Target, an ACT domain-containing protein from Planctomycetota: MDKVGVSFRSTLSAEEVRTQFINPLRAILRTTKAGIYSNHLRQVDPHAEATEHLLVFEVRDFKEGLRLLRTELEKVGLPEGLALHNLNPSQPGY

Starting design, an 84-residue minibinder: GIPFPINASKSAVIFEFRLSDDEEVVIVLELARDKNGKLRPVNVEKYVVRKDGVTKAEPKKAVVDSLVAFLNALDSLSKTVRLQ

Co-folded model of the target and the binder:
């Protein structure tokens, strides 16, 4: 399976990220059987107000998975600066 | 853009794994860079979060090694993207 990342900076709490982004994205991948939610990374810097977030999904097909995630994000609202990433470049051991 | 820019020594990276509707595992990693620029853990804490509370647990070395390997892979992607 391919890995897709959804990245953004936000002041939202981890619970708000879960309810507003993770749950809808996980639901669309589950109902379409296109992939699964893997995990959520946060990078916390005590001198910064916003947190870096990376949501990691595993999808059977990268193009279809990207399309599904993008479409769902457009319904729930795109925070400014949100981006989708291919997390599976050609690298040994990954 | 850069998937996840890692600021070792200034921040902590938190992994959240939802195991079920009622259970989540949280792993907190504090990182440093070695002389080759590779990320290595300085401190690791694991928490199991349930409805009835949060308990501290001991992370398995193999799990920590996998997470650090993943972070080093993300770090490499960030450097490659900047060069392109």
């Amino acid at each position: 399976m391919d890995k897709v990342g959804v990245s953004f900076r936000s002041t939202l709490s981890a619970e708000e990220v879960r309810t507003q982004f993770i749950n809808p994205l996980r639901a669309i991948l589950r109902t379409t059987k296109a992939g699964i939610y893997s995990n959520h990374l946060r990078q916390v810097d005590p001198h910064a107000e916003a947190t870096e977030h990376l949501l990691v999904f595993e999808v059977r097909d990268f193009k279809e998975g990207l399309r599904l995630l993008r479409t769902e994000l457009e319904k729930v609202g795109l925070p400014e600066g949100l981006a989708l990433h291919n997390l599976n470049p050609s690298q040994p051991g990954y | 853009g850069i998937p996840f820019p890692i600021n070792a020594s200034k921040s902590a990276v938190i992994f959240e794994f939802r195991l079920s509707d009622d259970e989540e595992v949280v792993i907190v990693l504090e990182l440093a860079r070695d002389k080759n620029g590779k990320l290595r853990p300085v401190n690791v804490e694991k928490y199991v979060v349930r409805k009835d509370g949060v308990t501290k647990a001991e992370p398995k070395k193999a799990v920590v090694d996998s997470l650090v390997a993943f972070l080093n892979a993300l770090d490499s992607l960030s450097k490659t993207v900047r060069l392109q």

The site centered on the target strand from Asn39 to Val44, which paired with the binder's first strand. The binder's N-terminal loop lay against target Gln43 and Glu52 to Leu54, while its helix and the following loop reached target Val56, Leu87 and Pro89. All structures and binding outcomes here came from a model, and none was measured.

## Mutant 1: F4M, I6V

With F4M and I6V, computed binding went down sharply. Binder Phe4 had nestled among target Leu41, Arg42, Gln43, Glu52, His53 and Leu54, whereas methionine missed Arg42 and His53. Position 6 only grazed target Gln43 either way, making the lost ring the likelier cause.

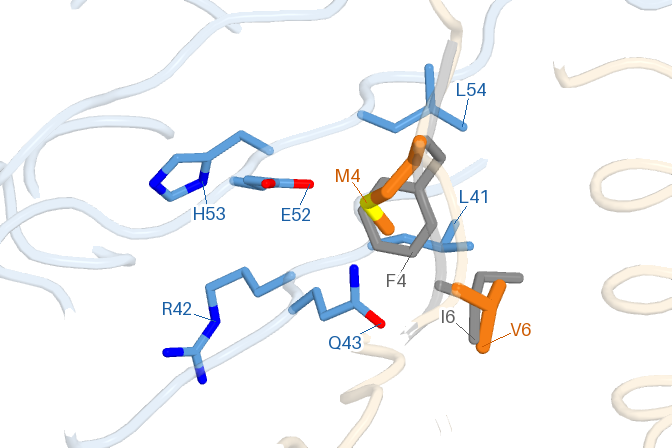
F4M and I6V near target Leu41 to Gln43 and Glu52 to Leu54, with old side chains gray, new ones orange and target residues blue. Each close-up shows one of several predicted models, with close polar atoms joined by dashes; the text goes by what most predictions agree on, which may be fewer bonds.

## Mutant 2: F15I, E16R

Combining F15I and E16R greatly reduced predicted binding, and no reliable pose emerged. Binder Phe15 had rested on target Leu41, and Glu16 had formed a salt bridge with target Arg42. Swapping that attraction for like charges plausibly hurt, though neither mutation was isolated.

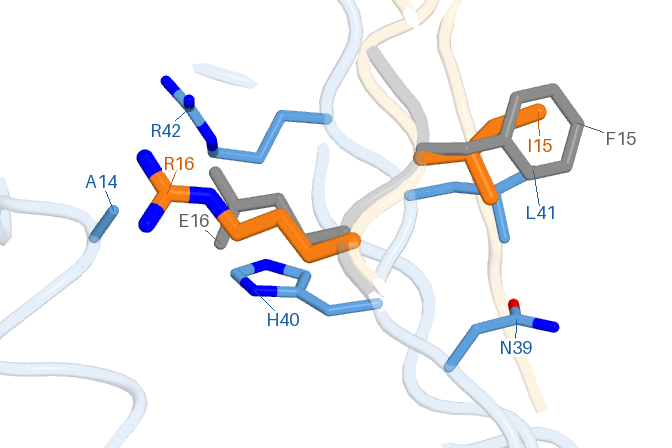
E16R and F15I overlaid on the earlier pose, by target Asn39 to Arg42.

## Mutant 3: E16D, R18A

E16D with R18A left predicted binding essentially unchanged. The shorter Asp16 kept both the backbone hydrogen bond to target His40 and the salt bridge to Arg42. Alanine removed the positive charge facing the target's own Arg18 but made no lasting contact.

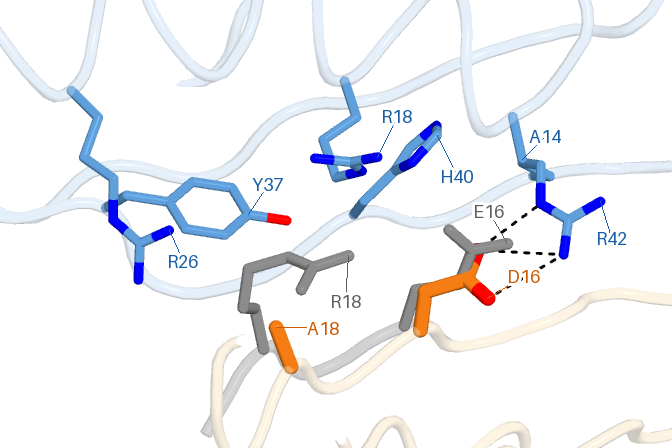
E16D and R18A near target Arg18, His40 and Arg42.

## Mutant 4: F15I, L74I

The pair F15I and L74I was computed to be about neutral. Binder Ile15 still met target Leu41 and added Asn39, while position 74 loosened its hold on target Leu54 and Leu87, and binder Val13 lost its packing on Gln43. Tolerance of isoleucine at 15 pointed to E16R as the trouble in mutant 2.

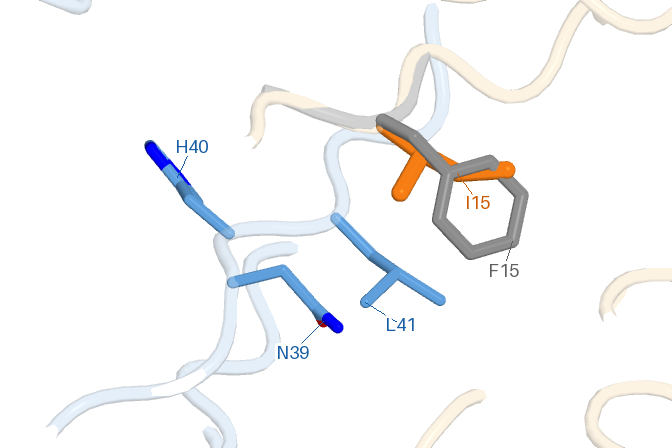
F15I beside target Asn39, His40 and Leu41.

## Mutant 5: I6L, L77Q

The modelled interface deteriorated badly with I6L and L77Q, leaving the binder's placement uncertain. Binder Ile6 had hardly touched the target, but Leu77 had lain against target Leu87 and Pro89. Polar glutamine may have suited that nonpolar patch poorly, although I6L could also have contributed.

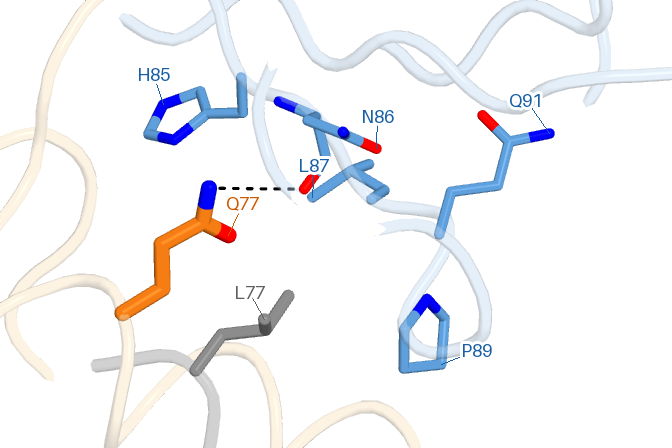
L77Q near target Asn86, Leu87 and Pro89.

## Mutant 6: L77F

L77F made little difference to computed binding. The ring retained leucine's contacts with target Leu87 and Pro89 and also reached Asn86, suggesting room for a larger hydrophobic group but no reward for it.

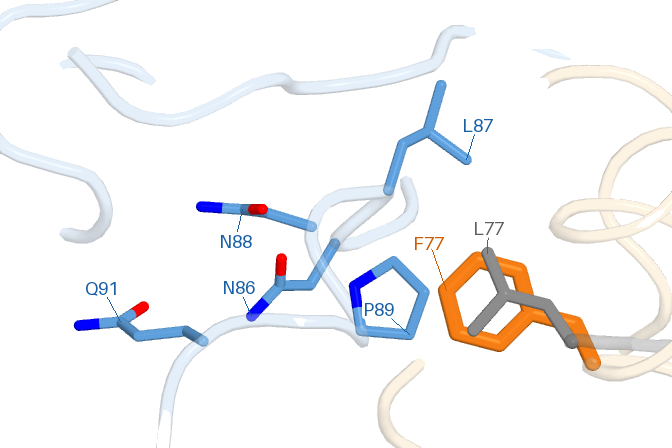
L77F beside target Asn86, Leu87 and Pro89.

## Mutant 7: F4K

F4K was computed to be strongly unfavorable, and the model found no convincing pose. A flexible, charged chain probably could not replace the broad ring between target Leu41 and Leu54. This single mutation supported the reading of mutant 1.

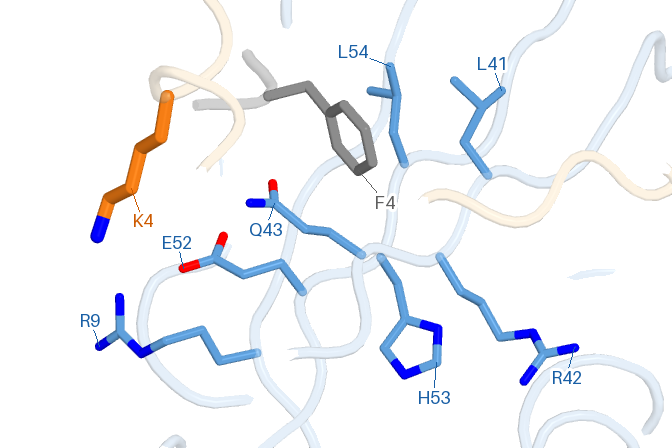
F4K among target Leu41, Arg42, Glu52 and Leu54.

## Mutant 8: I14V, R18Q

Predicted binding improved with I14V and R18Q, and this mutant became the current lead. Binder Val14 preserved the backbone bond and packing with target Arg42, though Val13 slipped off Gln43. Neutral Gln18 brushed target Arg18 and Arg26 without the former repulsion. That relief may have helped, but mutant 3 also removed the charge without gain, so the credit remained unclear.

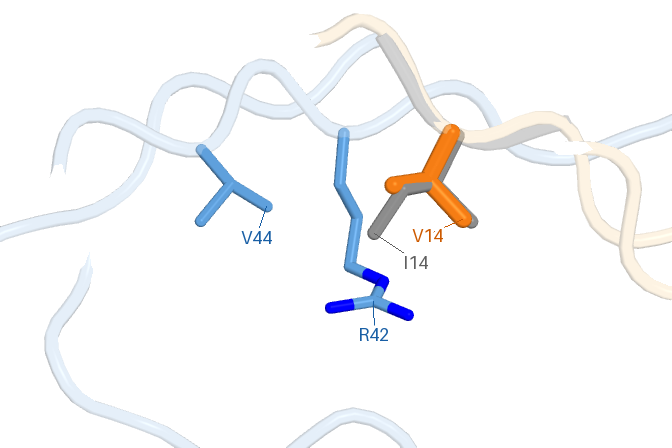
I14V beside target Arg42 and Val44.

## Mutant 9: K10Y, F70D

Computed binding went down for K10Y with F70D. Binder Tyr10 settled against target Asp45 and His47, where lysine had only skimmed the surface. Asp70, however, gave up phenylalanine's contacts with target Leu41 and Val56 and merely grazed Lys3. Losing that hydrophobic cover probably outweighed anything tyrosine added.

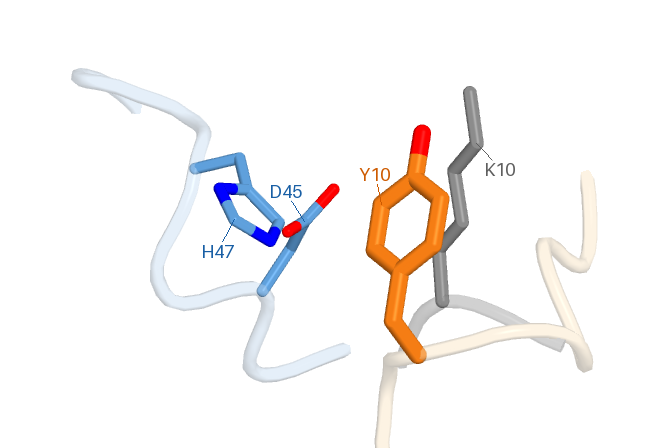
K10Y next to target Asp45 and His47.

## Mutant 10: E16V, L77Q

Together, E16V and L77Q reduced predicted binding. Binder Val16 kept the backbone bond to target His40 but could not form the Arg42 salt bridge. Gln77 traded packing on target Leu87 for a hydrogen bond to the Asn86 backbone, and binder Phe70 left Val56. Either mutation could have been responsible.

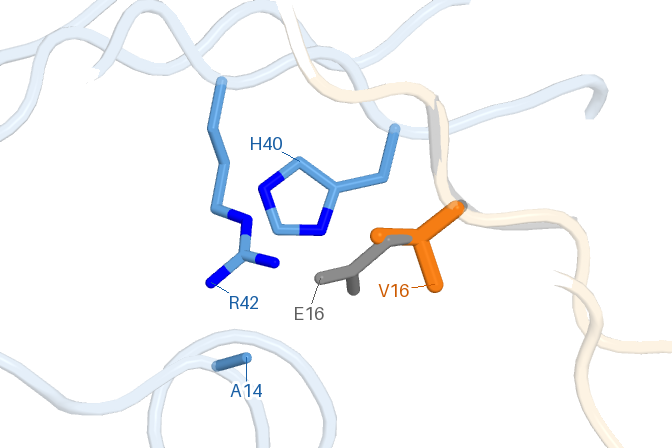
E16V near target Ala14, His40 and Arg42.

## Mutant 11: P5A

On its own, P5A made the modelled interface deteriorate markedly. Alanine retained the backbone bond to target Gln43 but lost proline's contact with Glu52. Binder Phe4 also lost target Arg42, and binder Leu74 lost target Leu87, suggesting that the rigid proline had helped seat the binder.

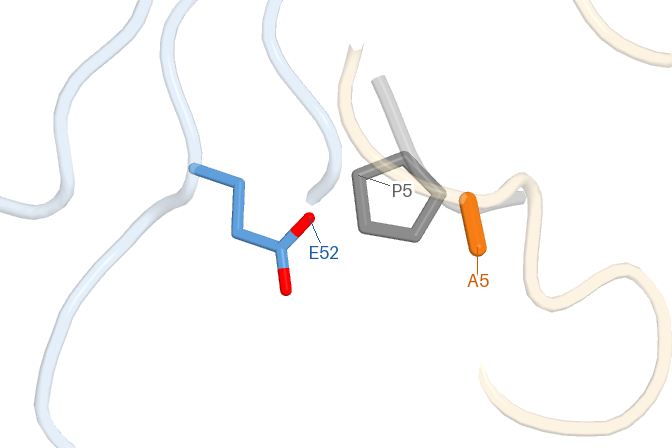
P5A beside target Glu52.

## Mutant 12: E24S, K79G

E24S plus K79G was computed to be favorable and was carried forward as the current lead. Binder position 24 had no stable target contact before or after, and Gly79 gained only a light touch on target Asn86. Binder Pro5 and Phe70 even lost target Glu52 and Val56, respectively. The contacts did not explain the gain, though glycine may have let the C-terminal loop bend more freely.

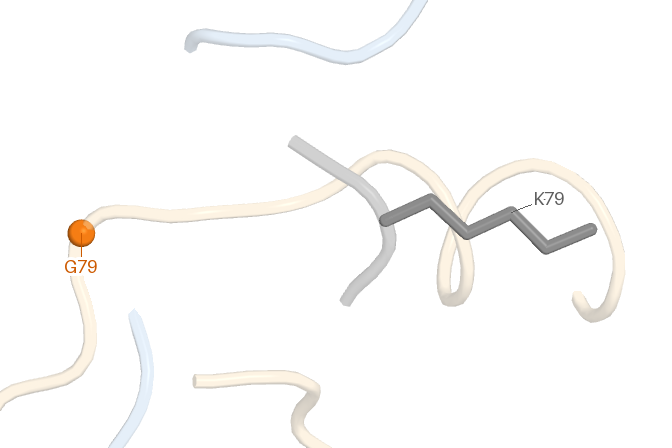
K79G, with the old binder overlaid on the new pose and no target residue near enough to draw.

## Mutant 13: K10Q, T80N

Predicted binding held steady with K10Q and T80N. Binder Gln10 skimmed target Val44 to Pro46 as lysine had. Asn80 dropped threonine's contact with target His85 at no evident net cost.

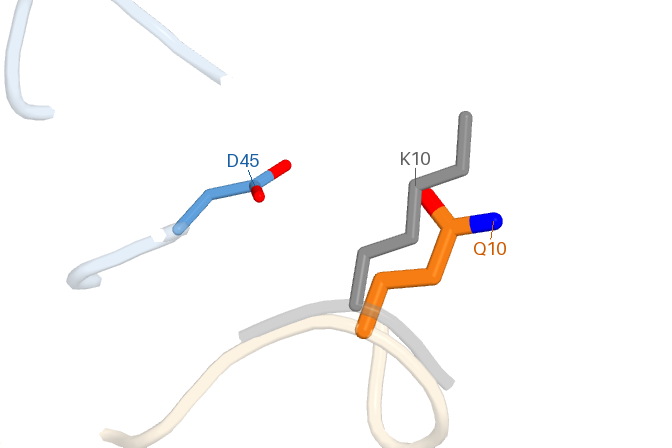
K10Q near target Asp45.

## Mutant 14: P3E, K10Q

Pairing P3E with K10Q sent computed binding steeply down. Binder Pro3 had sat against target His85 and Leu87, whereas glutamate met Ala83 instead. Binder Phe70 lost target Leu41, and new contacts elsewhere, including binder Ile2 on target His85, did not compensate. Since K10Q had been tolerated in mutant 13, P3E was the likely cause.

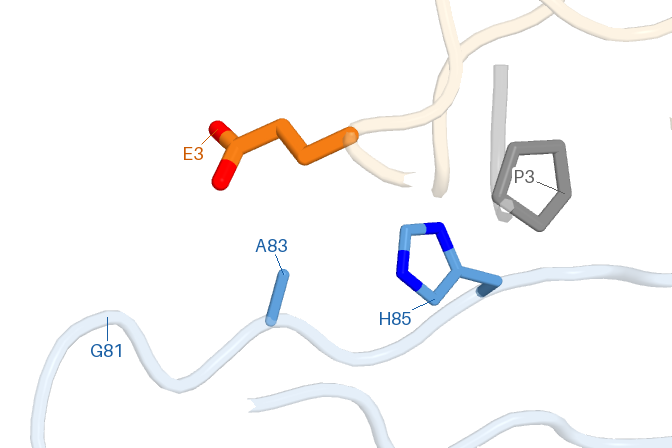
P3E near target Gly81, Ala83 and His85, with the old binder overlaid on the new pose.

## Mutant 15: V13R, Q18K

V13R and Q18K proved highly unfavorable in the model, which could not place the binder with confidence. Binder Val13 had lain lightly against target Leu41 and Arg42, and Gln18 near target Arg18, Arg26 and Tyr37. Both mutations put positive charge near arginines, a plausible source of repulsion.

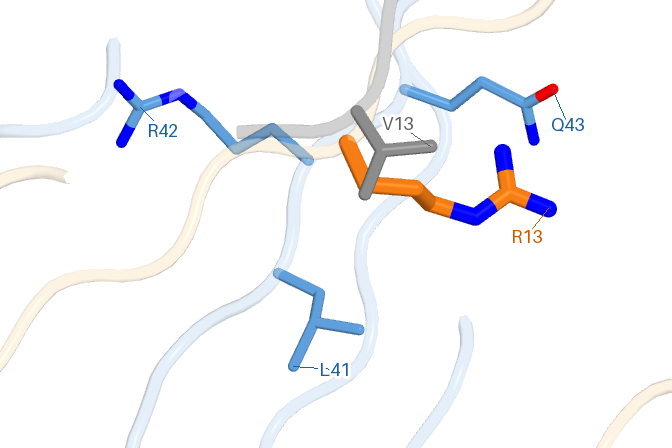
V13R overlaid on the earlier pose, by target Leu41 to Gln43.

## Mutant 16: A12K, V13K

Predicted binding was severely reduced by A12K with V13K, again without a dependable pose. Binder Ala12 had paired with the backbone of target Val44. As in mutant 15, a long cationic side chain replaced Val13, hinting that this position disfavored one, although neither mutant tested it alone.

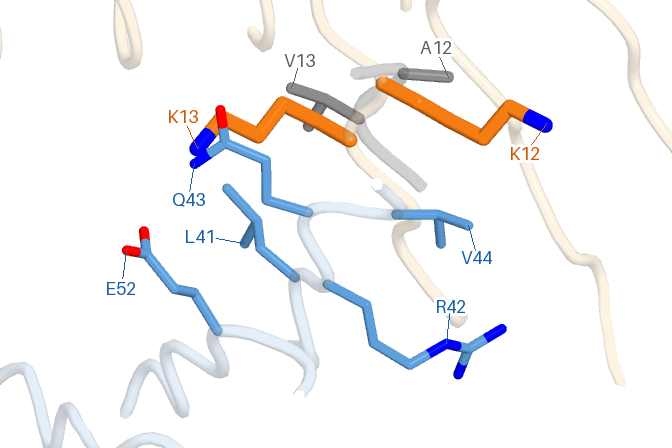
A12K and V13K overlaid on the earlier pose, by target Leu41 to Val44 and Glu52.

## Mutant 17: A12Y

With A12Y the modelled interface improved, giving a new current lead. Tyrosine kept the backbone bond to target Val44 and laid its ring against Val44 and Pro46. Covering this nonpolar surface apparently outweighed binder Ser11 losing its hydrogen bond to target Gln43 and its contact with Asp45.

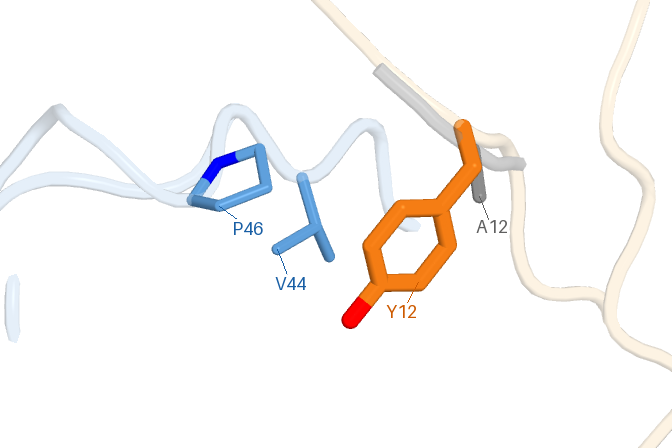
A12Y beside target Val44 and Pro46.

## Mutant 18: Y12P

Y12P caused a large drop in computed binding. Proline lacks an amide hydrogen, and both the backbone bond to target Val44 and the ring contacts vanished, leaving only glancing contact with Arg42 and Gln43. The N-terminal loop shifted too: binder Pro3 left target His85 and Leu87, and Phe4 exchanged target Leu41 for His85.

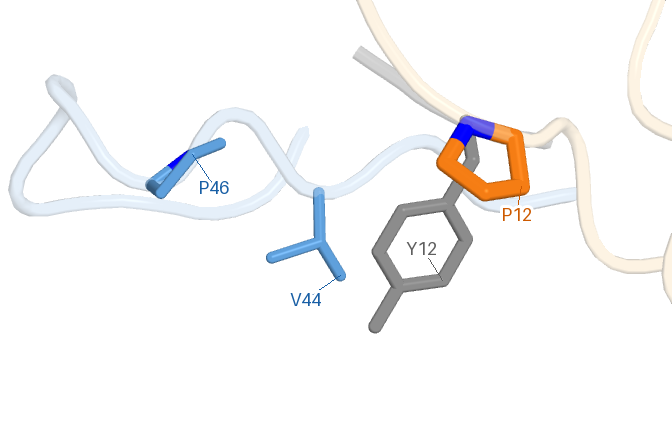
Y12P near target Val44 and Pro46.

## Final design and target preferences

Mutant 17 was the best design overall. It carried A12Y, I14V, R18Q, E24S and K79G, and its predicted binding was greatly improved over the start, with a confidently modelled interface.

Final sequence: GIPFPINASKSYVVFEFQLSDDESVVIVLELARDKNGKLRPVNVEKYVVRKDGVTKAEPKKAVVDSLVAFLNALDSLSGTVRLQ

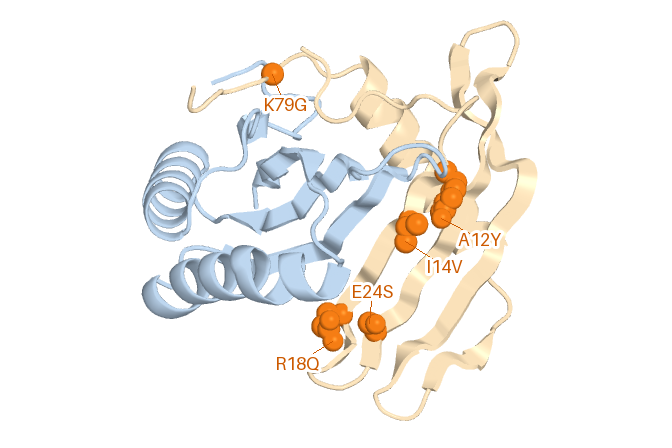
The final complex, with the target pale blue, the binder pale orange and side chains that differ from the start as orange spheres.

In this model the binder's C-terminal tail also lay along the target. Binder Gly79 and Val81 made backbone bonds with target Asn86 and Leu84, and binder Leu83 sat among target Arg70, Leu73, Leu78, Leu82 and Leu84.

The predictions favored intact backbone pairing from binder positions 12, 14 and 16 to target Val44, Arg42 and His40. Along that strand they favored tyrosine at 12, a small branched residue at 14, a hydrophobic one at 15 and an acid at 16 facing target Arg42. In the N-terminal loop they favored the ring of Phe4 flanked by Pro3 and Pro5. Hydrophobic residues at 70, 74 and 77 appeared to suit target Leu41, Leu54, Leu87 and Pro89. Gln18, Ser24 and Gly79 arrived in favorable pairs, so their individual worth remained unknown.

The predictions argued against proline at 12, lysine at 4 and replacing either N-terminal proline. Less directly, they disfavored positive charge at 13 or 16 and polar residues at 70 or 77.